Substitutions in a minibinder against dihydrofolate synthase

The target was dihydrofolate synthase from Bacteroidota.

Target sequence: MLGRWQILNDNPKVVCDTGHNREGLSYVMSQLAMEKFDALHIVFGVVNDKDLSSIINLLPKNATYYFCKPDIPRGKDATVLQDELKDHNLLGVAYNSVSEAYKSALNNASKDDFIFVGGSTFVVAEII

Starting binder sequence: MPPEIKTKIKDALEDIRDLAVLQMAKDIQKIGKRRGLTEEQTKELKKKMMNEIYDIFQALKDAV

Computed backbone of the complex, before any changes:
Amino acid sequence: MLGRWQILNDNPKVVCDTGHNREGLSYVMSQLAMEKFDALHIVFGVVNDKDLSSIINLLPKNATYYFCKPDIPRGKDATVLQDELKDHNLLGVAYNSVSEAYKSALNNASKDDFIFVGGSTFVVAEII
Amino acid sequence: MPPEIKTKIKDALEDIRDLAVLQMAKDIQKIGKRRGLTEEQTKELKKKMMNEIYDIFQALKDAV
């Protein structure tokens, strides 16, 4: 199914998933925990901040984050997202676009790393 | 309508929206290649359609 644990690349392994609420993201993070990799890179953007407090504990802290804003009016500003998640030790850099965040993750990852793309269907739609 | 049913309907609308957005993105990428659009032209078309789909489904959710 499009956007449900969709493998986009091998070496590094790239997976996208549109899970964005507590239940969907919990399932996705359980699948991610079963994967083997040297480093984890997370390209992450959300549509608004109403679900952020309910999902923040599900996000892995041992990862490098690439924050972005999906290109729709209700996309959450990437710098605002970065600042909010920094307070919860979810550390990364804000990018000007989903494309730039994704390109940076691909450039920084080694072949034994894992890249996850998610937080919103709109982020995934820009990659596929 | 009970509040829990309204929530389930809104969740279902989001699932349908998400499928529509993903299918549209795939189709626009294919159309862009077939018609010889630049990457920027294809990106702009995807952006326009994502915004239209988002607005339609927000209106549907608000009507619940």

All structures and binding effects described here were computed, and none was measured.

1. The first candidate made L45I+K47E+N51D in the starting binder, which served as the working design. On helix 2, K47 had formed a salt bridge with target D71, N51 had rested on target I72 and P73, and L45 had no steady contact. With these substitutions applied, predicted binding was reduced. D51 paired with target R74 but left I72, while E47 faced the like charge of D71. That repulsion probably hurt, even though binder K43 took over the salt bridge.

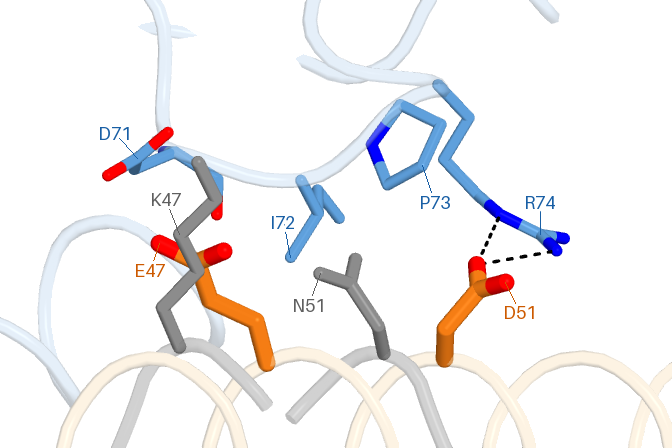
N51D and K47E near target D71, I72, P73 and R74, with old side chains gray, new ones orange and target residues blue. Each close-up shows one of several predicted models, with close polar atoms joined by dashes; only those that persist from model to model count as bonds in the text.

2. D18E+K46D+Y54F replaced hydrogen bonds to target T121 (from D18, helix 1) and the A125 backbone (from K46), along with a tyrosine lying against target I72, R74 and F122. The result was a large predicted regression from the working design. No reliable pose emerged, so the loss could not be traced to any one substitution.

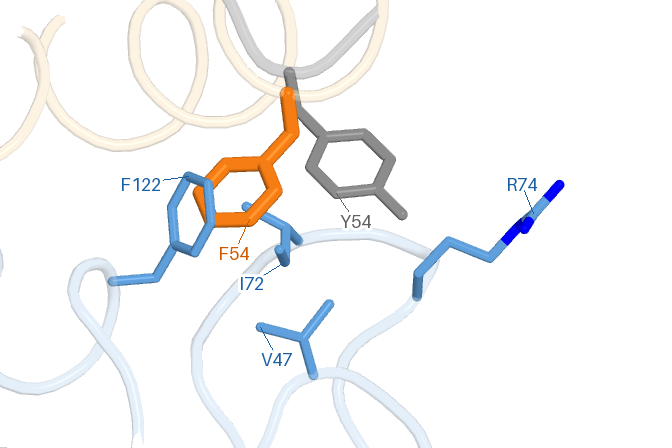
Y54F, laid onto the earlier design's pose, with target V47, I72, R74 and F122.

3. E14T+R17L+D18R altered helix 1, where E14 had grazed target H20, R17 had leaned on F122 and D18 had bonded to T121. The variant's modelled grip loosened. L17 still met F122, but R18 lost the hydrogen bond and brought positive charge near target R4, a likely source of repulsion.

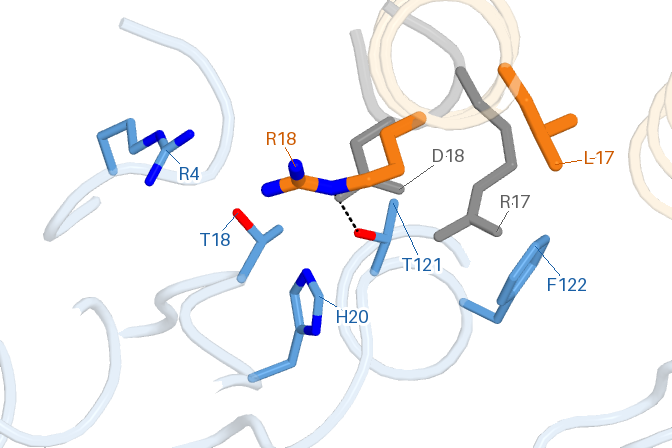
D18R and R17L beside target R4, T18, H20, T121 and F122.

4. In E14D+A25G+K61E, the old A25 had sat against target A125, E14 had brushed H20, and K61 had no regular partner. Computed affinity worsened. None of the new residues held a steady contact. Glycine removed the methyl group that met A125 and tends to destabilize helices, either of which may have contributed.

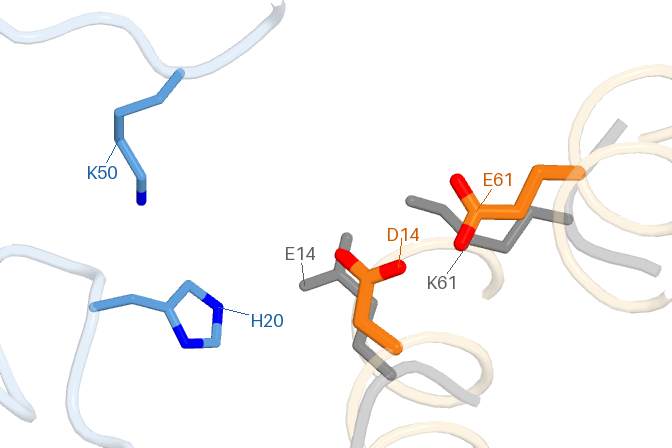
E14D and K61E with target H20 and K50.

5. L19S+Q29E changed helix 1 residues that had only skimmed target M1 and I128, respectively. With this pair, the binder was predicted to hold the target about as firmly, and the working design stayed. S19 lost its contact and E29 still skimmed I128, suggesting that neither position bore much load at this stage.

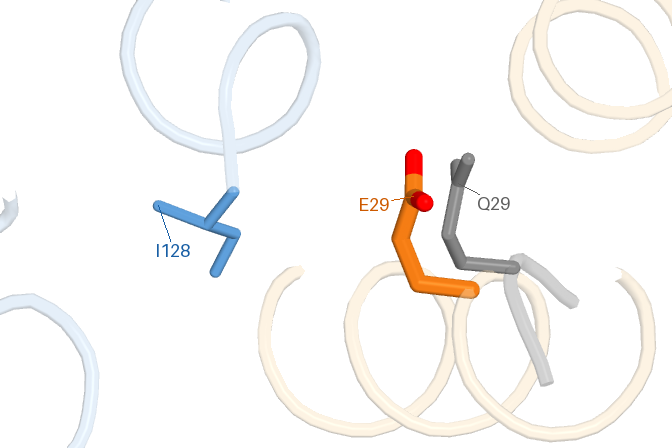
Q29E beside target I128.

6. D18G+K47R+Y54P replaced the partners of target T121, of D71 and of the I72/R74/F122 patch. In predicted binding, the advantage lay heavily with the working design. The candidate could not be placed with confidence. Arginine preserved the charge at 47, but glycine and proline may each have disturbed a helix.

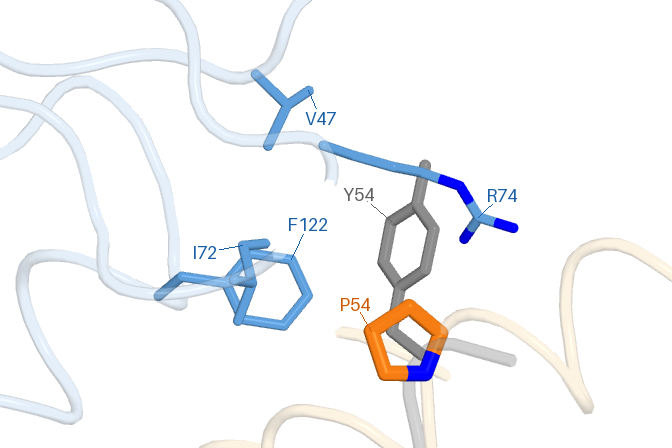
Y54P with target V47, I72, R74 and F122.

7. D18Y+K46Y+M50E changed the hydrogen-bonding partners of target T121 and A125, plus M50, which had nestled against target I72, F122 and E126. With the set applied, modelled binding was greatly reduced. The pose was uncertain, although a glutamate would plausibly fit poorly between hydrophobic side chains and the acidic E126.

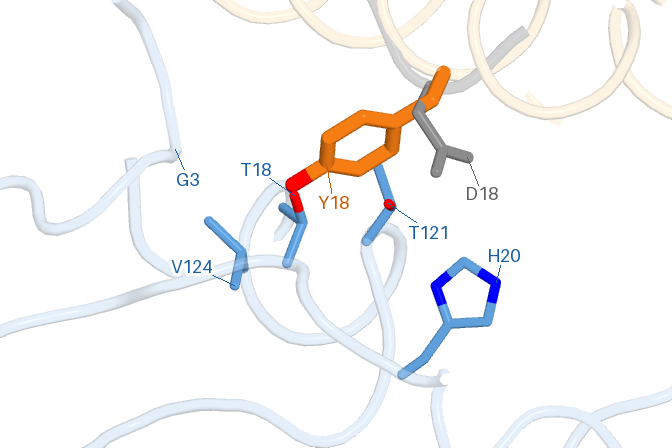
D18Y, laid onto the earlier design's pose, with target G3, T18, H20, T121 and V124.

8. R17I+K26H concerned helix 1, where R17 had lain against target F122 and K26 had just reached L2. The candidate was a predicted regression from the working design. H26 settled against L2, and binder A25 and K46 gained contacts, but I17 scarcely met F122. Arginine's long, flexible chain may have suited that ring better.

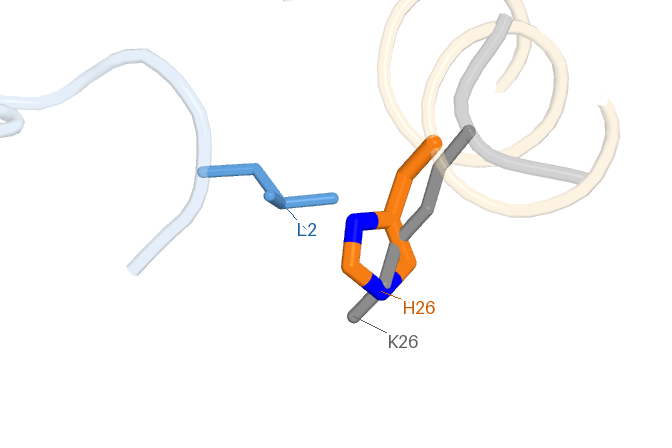
K26H beside target L2.

9. L22M+K46L changed a residue of helix 1 surrounded by target L2, T18, T121, V124, A125 and I128, and the lysine bonded to the A125 backbone. The variant's predicted grip tightened, and it became the working design. M22 kept the same neighbors, L46 brushed A125 and E126, and binder D18 gained a hydrogen bond to target H20. Flexible methionine may have fitted the largely hydrophobic pocket better, but its effect was not separated from that of K46L.

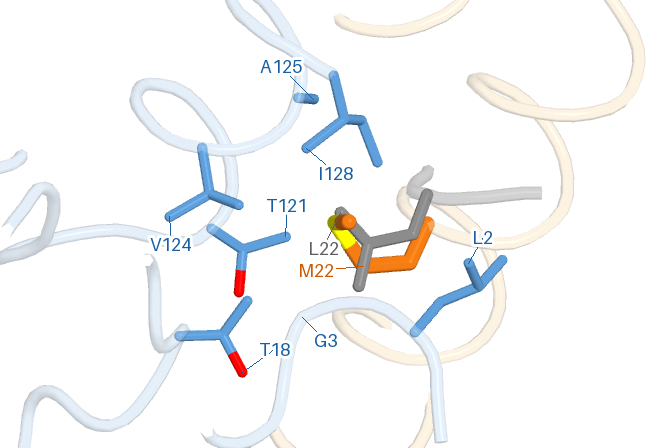
L22M among target L2, G3, T18, T121, V124, A125 and I128.

10. In L37F+N51V+Q58Y, loop residue L37 had no steady contact, N51 had rested on target I72 and P73, and Q58 had grazed D49. Computed affinity improved, and all three substitutions were carried forward. V51 offered I72 and P73 a nonpolar surface, one plausible benefit. Y58 lightly touched D49 and R74, F37 stayed clear, and binder M22 and Y54 now reached target G3 and V47, respectively.

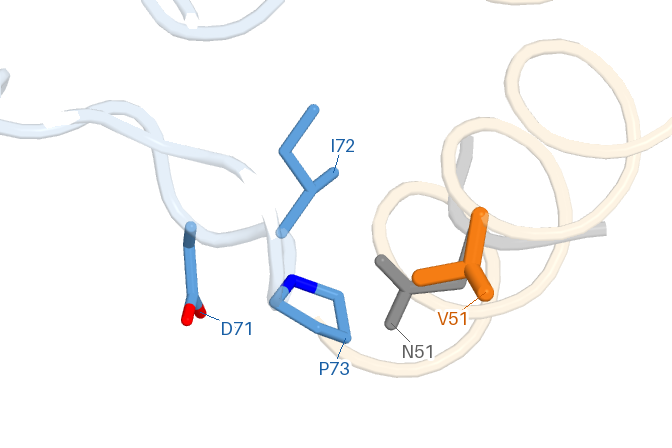
N51V beside target D71, I72 and P73.

11. D18G+K47M+Y54F removed the side chain on target T121, the charge paired with D71, and the tyrosine hydroxyl, which by now bonded to target D49. The binder was predicted to hold the target far less firmly. No dependable pose was found, but giving up several polar groups at once was a plausible cause.

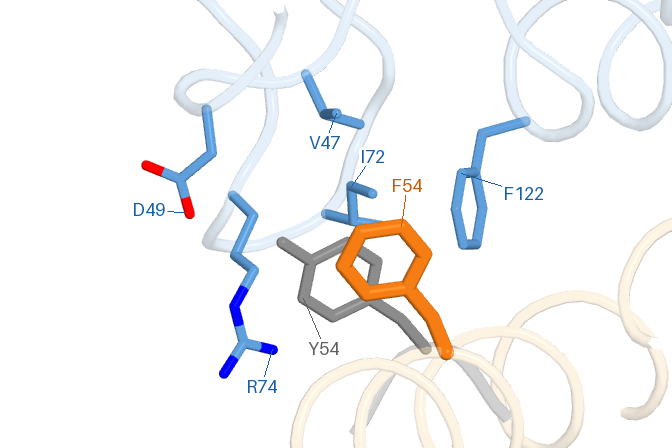
Y54F with target V47, D49, I72, R74 and F122.

12. E14R+K47Y exchanged a glutamate that now hydrogen-bonded to target H20 and the lysine paired with D71. The predicted advantage went to the working design by a wide margin. The binder's placement was unresolved. Tyrosine could not have supplied a salt bridge, though the charge reversal at 14 may also have mattered.

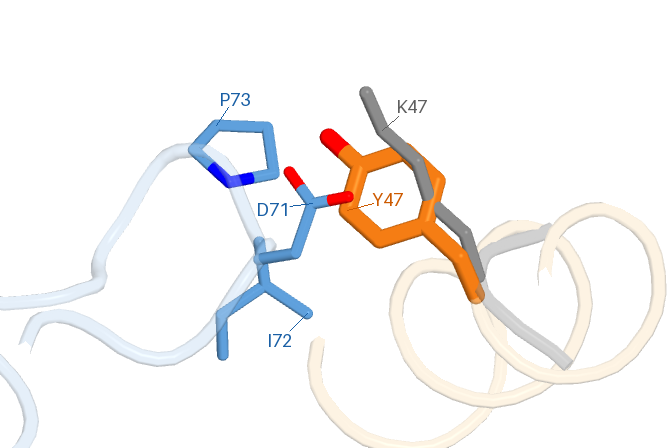
K47Y, laid onto the earlier design's pose, with target D71, I72 and P73.

13. E14D+D18E+L19N altered the helix 1 residues that met target H20, T121 and M1, respectively. With these applied, predicted binding was sharply reduced. D14 touched H20 without the hydrogen bond, E18 lay against H20 and T121, and N19 shifted to L2. Both acidic charges were preserved, so side-chain length may have mattered here.

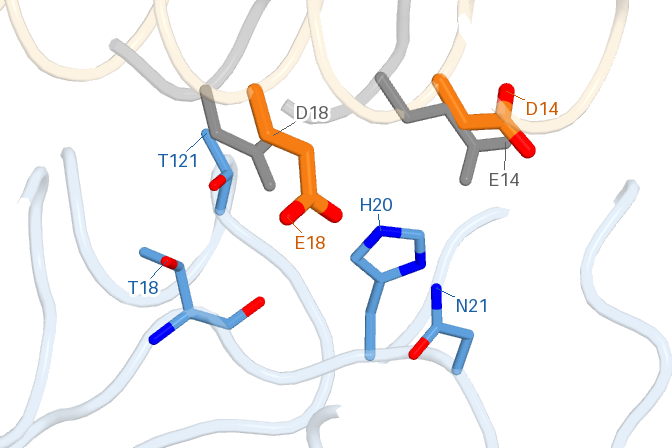
D18E and E14D near target T18, H20, N21 and T121.

14. In L19I+V51R+K61R, L19 had rested on target M1, V51 had covered I72 and P73, and K61 had just reached D49. This was a large computed regression from the working design. I19 lost M1, R51 kept only P73, and binder Y54 parted from target V47 and D49. A long, charged residue at 51 may have unsettled helix 2, despite a new bond from binder Q29 to the target I128 backbone.

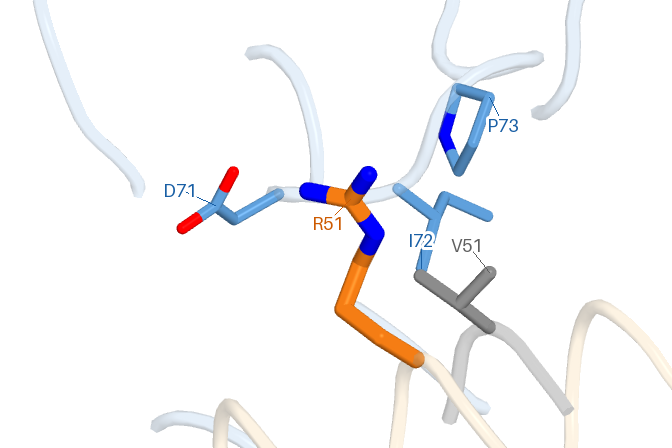
V51R beside target D71, I72 and P73.

15. Q23E+K43N+L46A changed light contacts with target L2, S99 and the A125/E126 pair, respectively. The variant's modelled grip loosened greatly. E23 leaned on L2, but N43 and A46 no longer engaged the target, and binder M50 lost target I72 and E126. The longer side chains had perhaps helped to seat helix 2.

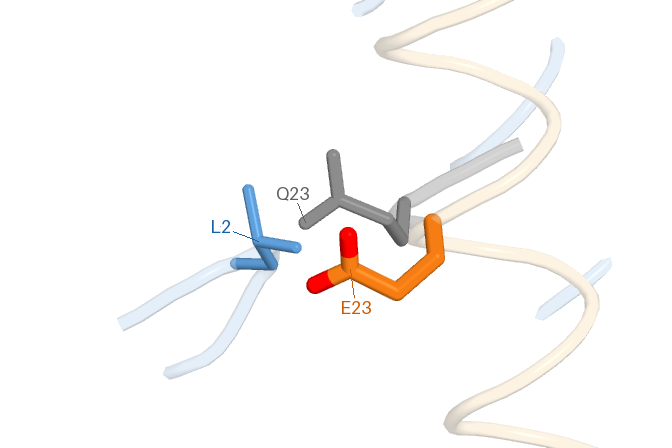
Q23E beside target L2.

16. R17H+K47Q replaced the arginine on target F122 and the lysine paired with D71. Predicted affinity worsened substantially. No trustworthy pose was obtained. Glutamine's inability to form the salt bridge offered one explanation, and histidine's shorter reach another.

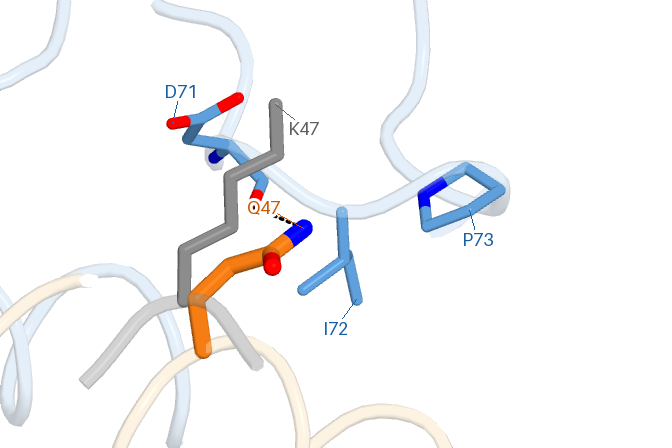
K47Q with target D71, I72 and P73.

17. A20I+I28V+Q29N lay in helix 1, where A20 and I28 had no steady target contact and Q29 had grazed I128. With these, the binder was predicted to hold the target more firmly, and the candidate became the working design. N29 hydrogen-bonded to the I128 backbone, and binder L46 settled against target E126. The shorter amide may have been well placed, though I20 and V28, still away from the target, could have helped indirectly.

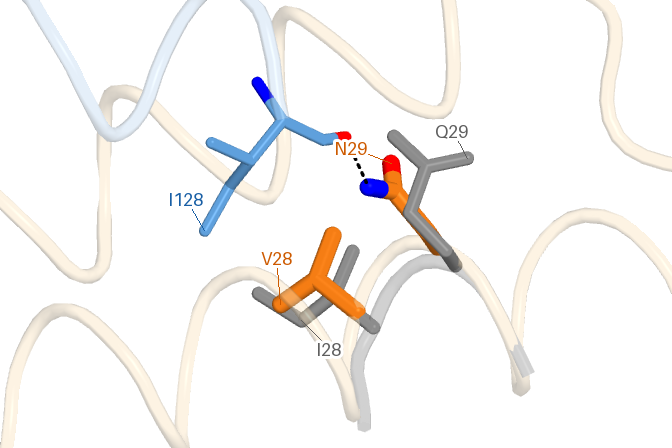
Q29N and I28V near target I128.

18. M50K+Y58F changed the methionine against target I72, F122 and E126 and the tyrosine skimming D49 and R74. Predicted binding strongly favored the working design. F58 rested on D49, but K50 retained only F122, and the recent contacts of binder N29 and L46 disappeared. As with glutamate earlier, a charge at 50 seemed ill suited to this partly hydrophobic site.

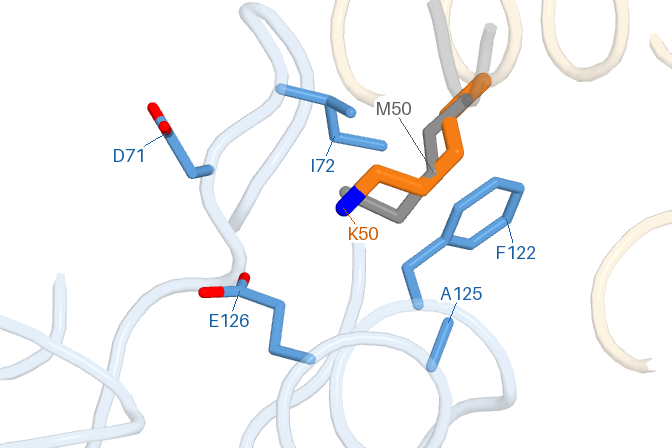
M50K among target D71, I72, F122, A125 and E126.

19. M22F+L46K+Y54D replaced the methionine in the pocket around target V124, the leucine on E126, and the tyrosine spanning V47, D49, I72, R74 and F122. With these applied, predicted binding was roughly maintained, and the working design stayed. F22 reached target Q6 but left T18, T121 and A125. K46 bonded to the backbone of A125 and I128, while D54 kept F122 and formed a salt bridge with R74. The new polar interactions may have offset lost packing.

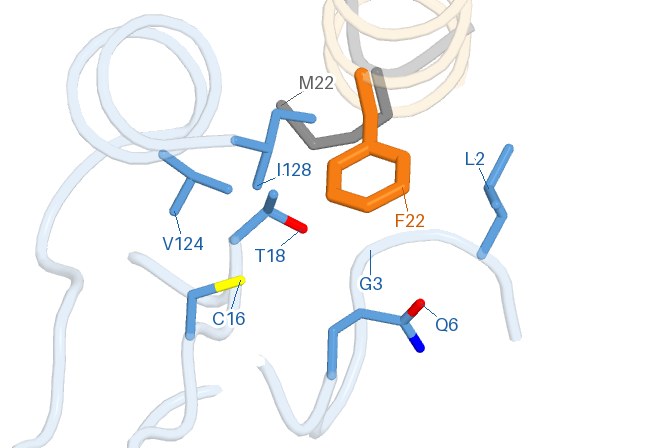
M22F among target L2, G3, Q6, C16, T18, V124 and I128.

The best design was candidate 17, which carried A20I+L22M+I28V+Q29N+L37F+K46L+N51V+Q58Y. It had a confidently modelled interface and was predicted to bind far better than the starting binder.

Final binder sequence: MPPEIKTKIKDALEDIRDLIVMQMAKDVNKIGKRRGFTEEQTKELLKKMMVEIYDIFYALKDAV

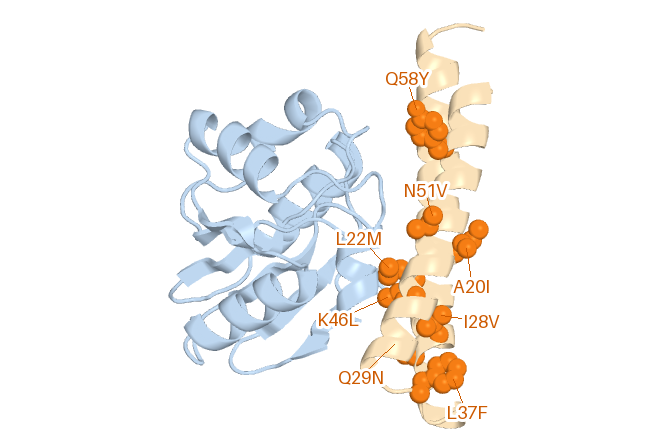
The final complex, with the target pale blue, the binder pale orange and side chains that differ from the start as orange spheres.

The predictions favored a binder with hydrophobic contacts on both helices, flanked by well-placed polar groups. Because substitutions always came in sets, each preference remained an inference. On helix 1, position 22 suited a sizeable nonpolar residue, methionine in the best design, in the pocket lined by target L2, V124 and I128. Binder V21 lay on target T121 and F122, A25 on A125, and the long R17 on F122. Every candidate that changed E14 or D18, near target H20 and T121, fared worse. N29 supplied a hydrogen bond to the target I128 backbone.

On helix 2, the predictions favored lysine at 47 opposite target D71, methionine at 50 against I72 and F122, and valine at 51 on I72 and P73. Position 46 accepted leucine or lysine. Y54 combined packing with a hydrogen bond to target D49, although aspartate paired with R74 was tolerated in one combination. The changes to avoid, by these predictions, were charges at 50 or 51, loss of the lysine at 47, a positive residue at 18 near target R4, and glycine or proline in the contacting helices.